Target, an ABM domain-containing protein from Planctomycetota: MSVLSVFHIEVHPEQEKAFVADVLATFPIAQKQKGLKGAKAYVPVGEKYKYLLITEWESEKDIKNWMENPDHKKVIAKAGKYVKDHCIKRYSPK

Starting binder: GEEEKISSEELIKRVDRLYEEVQEAVFEIFEKAKNDEEIREAISGIYRNVAPEKKRILSRYADEDPEVIKRVDRLFETILSFLQALLWNYED

Folding the sequences together gives this model.
């Protein structure tokens, strides 16, 4: 049974390069995490500087381990410099 | 084909190196591009180079270790979805 981590992010336009760099640095780390089933990025139609990052996991524990991964936390710690707003939610099938 | 099959270990290294090349190329685009059109054209070019490579590798190595192929597939899908998201940002 899979669980989704859905991360909505709005970035400051002048910081998009830093955001892109950090997202690209995060993907290889995520690919090595136990339980990852997929990772994809989307943008809203007709809007700029907003991103939807979706990761799919085997369990909620795997998401928690990912959020506590030290290399991932280093990338997250920089997020305050370029994120204007963000929201993260977890979803599971009923 | 033109290239001989390589080991699973070497395949993962080749795909990881491709990822690094894409990452560097994207960084350079954002550094050097003058406007959104140049970004879009350059990102589109990267997409056109990476997408066929995914097809080629997954087809050629289809019978290899399923866990290796799943890891390769996931990395390609992640790269391509991110490039597509960037293209949407700069379409108009």
């Amino acid at each position: 049974m899979s669980v989704l981590s859905v991360f909505h992010i709005e970035v400051h336009p002048e910081q998009e390069k830093a955001f892109v760099a950090d997202v690209l640095a995060t993907f290889p780390i995520a690919q090595k995490q136990k339980g990852l089933k997929g990772a994809k990025a989307y943008v809203p139609v007709g809007e700029k500087y907003k991103y939807l990052l979706i990761t799919e996991w085997e369990s909620e524990k795997d998401i928690k381990n990912w959020m506590e991964n030290p290399d991932h936390k280093k990338v997250i710690a920089k997020a305050g410099k370029y994120v204007k707003d963000h929201c993260i939610k977890r979803y599971s099938p009923k | 084909g033109e290239e001989e099959k390589i080991s699973s270990e070497e395949l993962i290294k080749r795909v990881d190196r491709l990822y690094e090349e894409v990452q560097e190329a994207v960084f350079e685009i954002f550094e050097k591009a003058k406007n959104d059109e140049e970004i879009r054209e350059a990102i589109s070019g990267i997409y056109r180079n990476v997408a066929p490579e995914k097809k080629r590798i997954l087809s050629r190595y289809a019978d290899e270790d399923p866990e290796v192929i799943k890891r390769v597939d996931r990395l390609f899908e992640t790269i391509l979805s991110f490039l597509q998201a960037l293209l949407w940002n700069y379409e108009d």

The site spans a helical stretch of the target, from E16 to K32, and a neighboring strand, from K37 to Y42. Hydrophobic residues such as V20, L24 and F27 lie among polar and charged ones such as E16, Q31 and K40. Nothing here was assayed: all structures and effects on binding are a model's predictions. The starting binder, which has no reliable pose, is the first baseline.

Grafting V26->A, L75->F and T78->D onto the baseline leaves its predicted grip about unchanged. Neither design docks convincingly, so there are no contacts to compare, and the replacements are dropped.

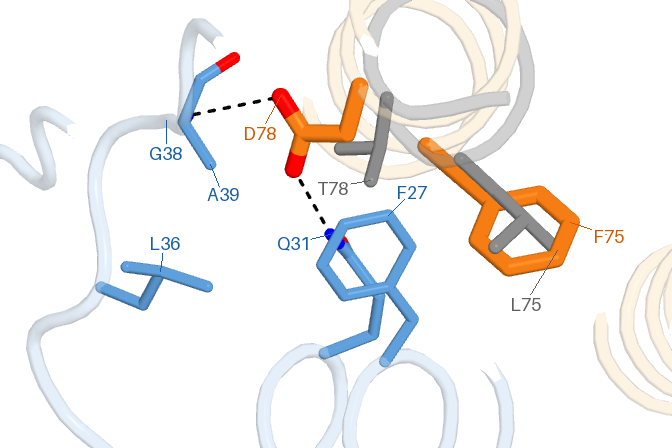
T78->D and L75->F near target F27, Q31 and A39, with old side chains gray, new ones orange and target residues blue. These views use one predicted model apiece and draw its polar contacts as dashes; the text counts only contacts that most of the models share.

Relative to the baseline, Y19->N, F82->W and N89->L are predicted to disfavor complex formation. The pose is still uncertain, so contacts cannot explain the decline.

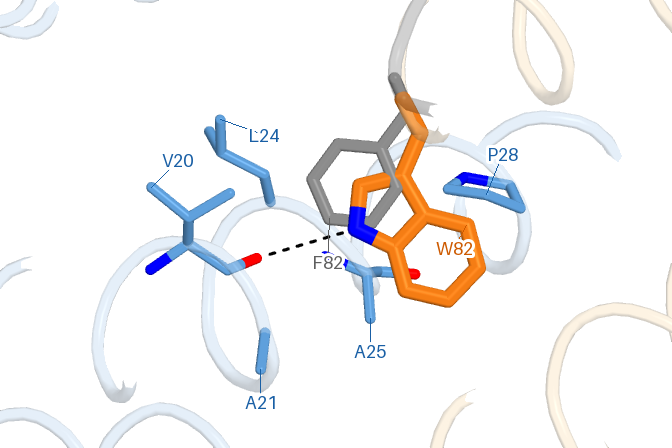
F82->W near target V20, L24 and P28, with the old binder laid onto the new pose.

Should the binder carry I12->M, F30->L and N89->R, its affinity is expected to rise sharply. A credible pose appears. In the binder's first helix, L30 rests against target K17 and V20, and its backbone hydrogen-bonds to K17. In the third helix, R89 forms a salt bridge with target E16, though it also lies near the like charge of target K48. M12 makes no lasting contact. The charge pair and a better fit at position 30 may both help, but their effects cannot be separated. This mutant becomes the baseline.

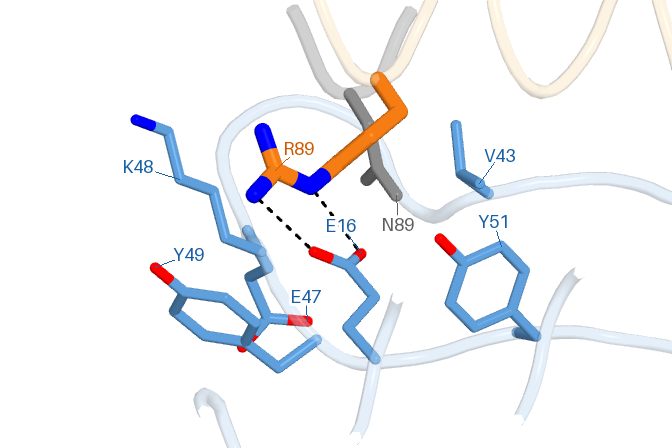
N89->R near target E16, K48 and Y49.

Predicted binding strength with Q23->K and A85->F is far lower than for the baseline. Binder Q23 lay against target L24, and A85 against target A41 and Y42; now no pose is dependable. An alanine that already touches the strand may leave no room for a ring.

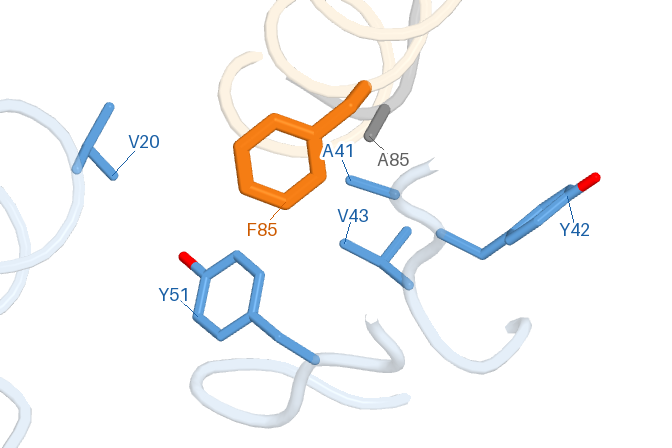
A85->F near target A41, Y42 and V43.

With F27->W and S81->H in place, modelled binding is about the same. The tryptophan settles onto target A21, which the phenylalanine only grazed. H81 keeps the serine's hydrogen bond to the target's A41 backbone and extends its packing from K40 to A41 and Y42. However, binder A85 and W88 lose strand contacts, and binder D36 loses its salt bridge to target K48. Gains and losses may cancel, and the baseline stays.

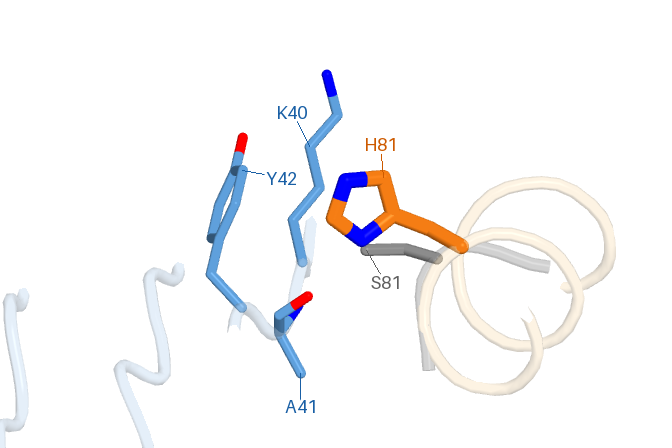
S81->H near target K40, A41 and Y42.

The mutant with Y19->W and R89->Y is predicted to be a much weaker binder, with no trustworthy pose. Binder Y19 lay on target L24, F27 and P28 and hydrogen-bonded to the L24 backbone. Tryptophan may be too bulky there, and tyrosine at 89 has no positive charge to offer target E16.

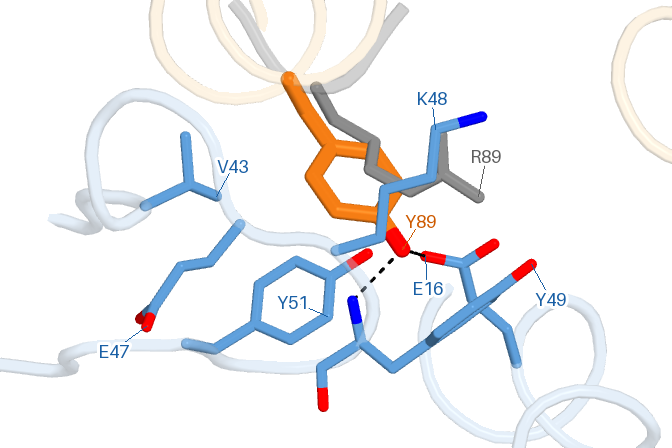
R89->Y near target E16, K48 and Y51.

Adding L30->E, A85->M and L86->S greatly loosens the predicted grip, and the docking becomes uncertain. Both binder leucines covered target V20, a hydrophobic side chain that glutamate and serine suit poorly. Methionine may also crowd the strand at position 85.

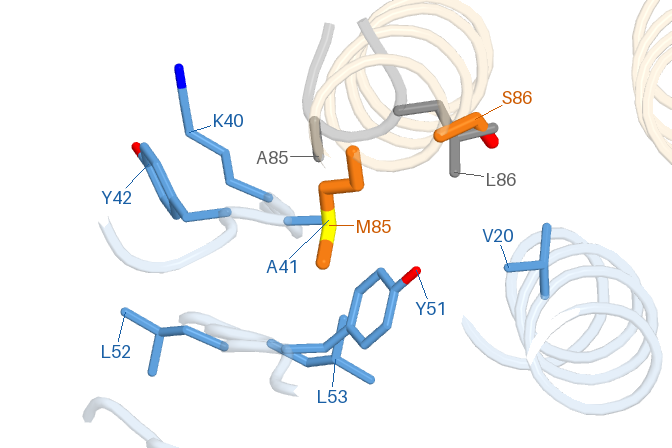
A85->M and L86->S near target V20, A41 and Y42, with the mutant laid onto the earlier design's pose.

R74->K and L86->N strongly disfavor the modelled complex, leaving no reliable pose. Binder R74 touched target K37 and hydrogen-bonded to Q31, including its backbone. Lysine keeps the charge but changes the hydrogen-bond geometry. Asparagine again puts a polar group where leucine met target V20, which could suffice to explain the loss.

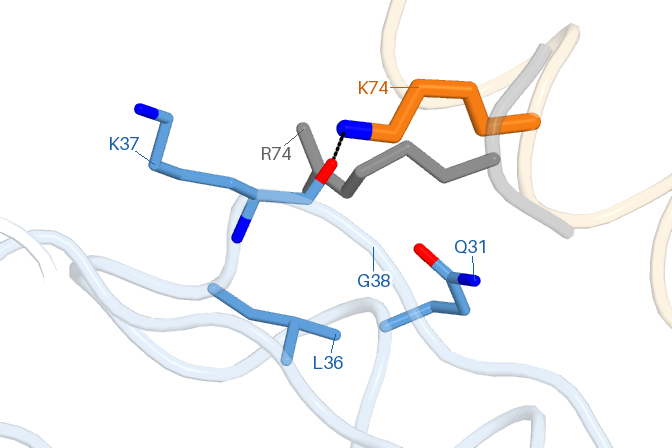
R74->K near target Q31, L36 and K37.

If the binder carries Q23->M and L30->E, its expected affinity falls steeply. The pose that held binder Q23 against target L24, and L30 against K17 and V20, is no longer dependable. Glutamate at 30 now features in two large losses, suggesting that hydrophobic packing matters more here than a possible charge pair with target K17.

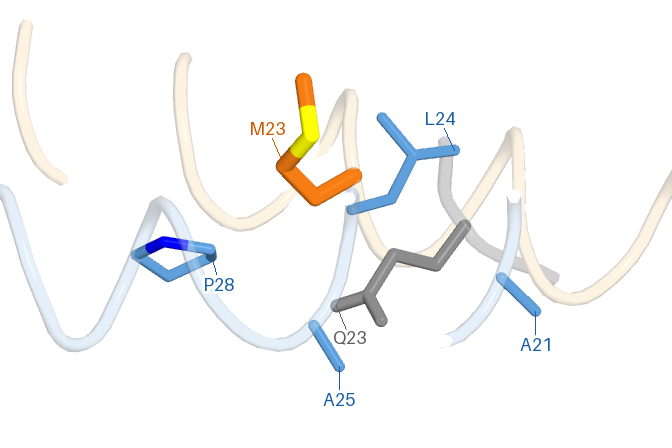
Q23->M near target A21, L24 and A25.

Computed binding strength with S81->N and F82->M is lower than for the baseline. N81 still touches target K40 but loses the hydrogen bond to the A41 backbone. Binder F82 bridged the target's helix and strand, touching V20, V23, L24, F27 and A41; methionine misses V20 and A41. Binder Y19, D36 and T78 also lose contacts. A flexible chain probably fills this hollow less well than a broad ring.

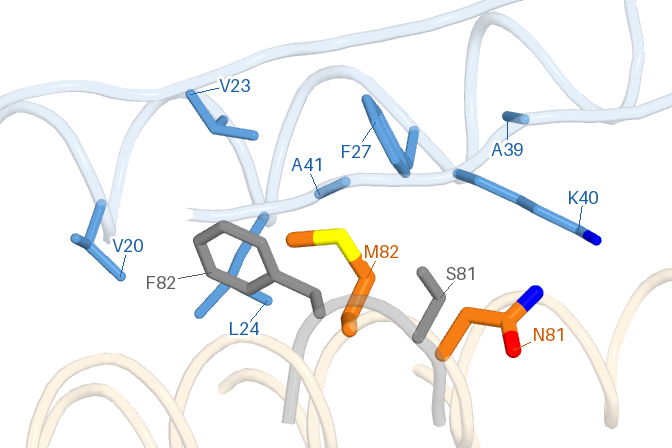
F82->M and S81->N near target V20, F27, K40 and A41.

With R74->A, S81->W and A85->F in place, predicted binding is far weaker and the pose is in doubt. Alanine removes the reach toward target Q31 and K37, while two large rings replace small residues facing target K40, A41 and Y42. Crowding against the strand is a plausible cause.

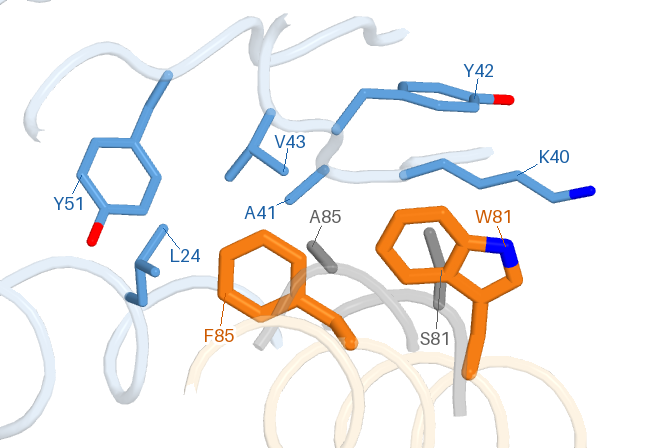
A85->F and S81->W near target K40, A41 and Y42.

The mutant with R74->M and L75->M is predicted to be the stronger binder. M74 gives up arginine's hydrogen bonds to target Q31 and lies along L36, K37 and G38, while binder R71 gains a hydrogen bond to the Q31 backbone. M75 touches Q31, as leucine did. The gain comes even though binder Y19 leaves target L24 and the D36 salt bridge breaks. Position 74 evidently needs no charge, and a long nonpolar chain may suit it better. This is the new baseline.

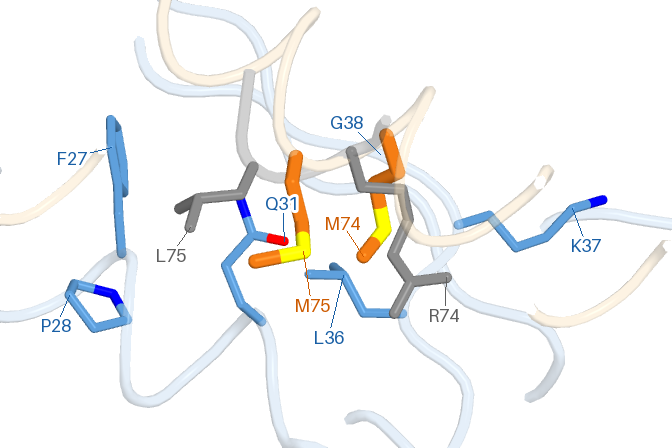
R74->M and L75->M near target Q31, L36, K37 and G38.

Grafting on E31->I and E77->L markedly loosens the predicted grip. Binder position 31 has no lasting target contact either way. L77 touches target K40 but cannot form glutamate's salt bridge, and binder W88 slips off target Y42. The lost charge pair may contribute, though these modest changes do not clearly explain so large a drop.

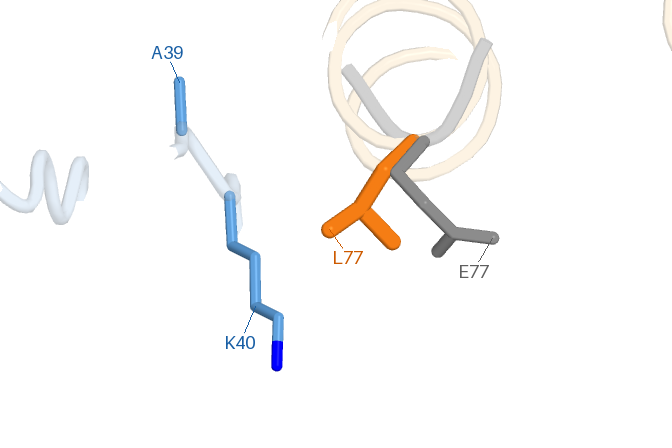
E77->L near target A39 and K40.

Relative to the baseline, Y19->L and T78->A are predicted to favor complex formation. L19 keeps tyrosine's contacts with target F27 and P28 and adds Q31. A78 still touches target F27 and A39, without threonine's hydrogen bond to Q31. Binder D16 now hydrogen-bonds to that glutamine, M12 rests against it, and binder Q23 reaches target A25. The smaller side chains may let the first helix sit closer. Both replacements join the baseline.

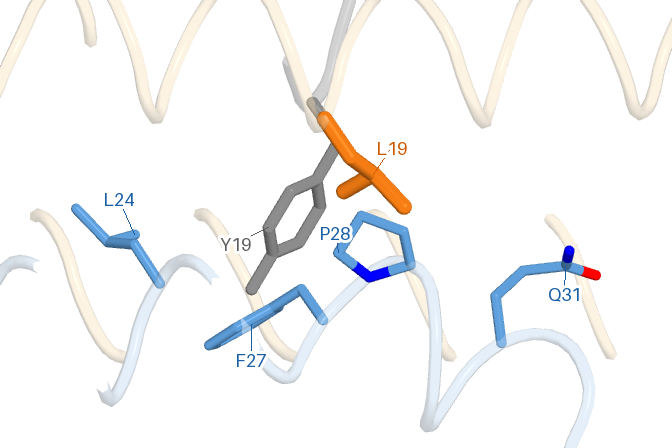
Y19->L near target F27, P28 and Q31.

Should the binder carry V22->L, F82->L and R89->H, its modelled affinity drops sharply and its pose becomes unreliable. Binder V22 only brushed target L24, so the likelier causes are the missing ring at 82 and the shorter, mostly neutral histidine, a poor partner for target E16.

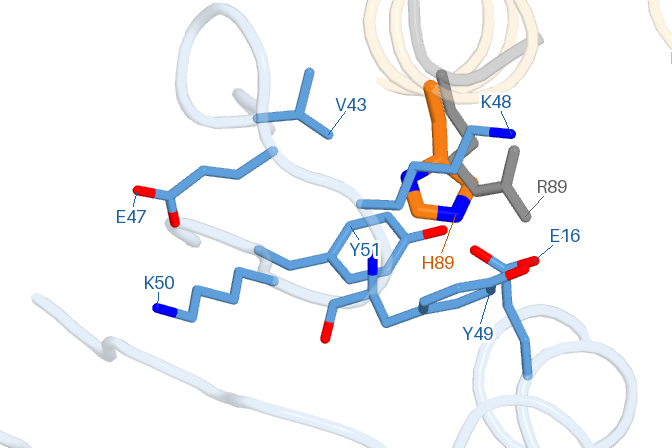
R89->H near target E16, K48 and Y49.

Predicted binding strength with D36->N, E77->Q and F82->I is far below the baseline's. Binder D36 only skimmed target K48, and N36 makes no lasting contact; position 77 grazes target A39 in both designs. I82 keeps target L24 and F27 but loses V20, V23 and A41. Binder R71 and M75 also lose contacts, while the binder's own F27 gains one with target A21. Underfilling the hollow at 82 is the most apparent explanation.

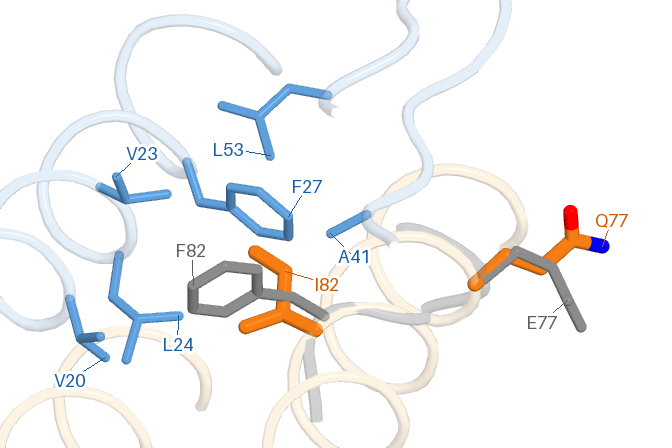
F82->I and E77->Q near target V20, V23, F27 and A41.

The best design overall carries I12->M, Y19->L, F30->L, R74->M, L75->M, T78->A and N89->R. It has a well-defined modelled interface and is predicted to bind far better than the start.

Its sequence: GEEEKISSEELMKRVDRLLEEVQEAVFEILEKAKNDEEIREAISGIYRNVAPEKKRILSRYADEDPEVIKRVDMMFEAILSFLQALLWRYED

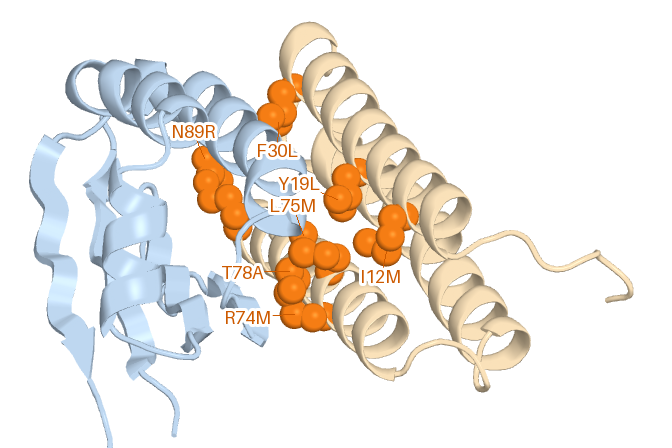
The whole final complex, target pale blue and binder pale orange, with side chains that differ from the start as orange spheres.

Because the replacements always came in groups, preferences at single positions are inferences. The predictions favor a hydrophobic center: binder F82 between the target's helix and strand, L30 and L86 over target V20, and L19, M75 and I79 around target F27. Along the strand they favor a long nonpolar M74, small A78 and A85, and a hydrogen bond from position 81 to the target's A41 backbone, which serine or histidine can supply. Polar contacts frame this center, with binder R89 pairing with target E16, D16 meeting target Q31 and K32, and R71 bonding to the target backbone at Q31, Q33 and L36. The predictions argue against bulk at 85, tryptophan at 19 or 81, glutamate at 30, polar residues at 86, aliphatic substitutes for F82, and giving up the charge at 77 or 89.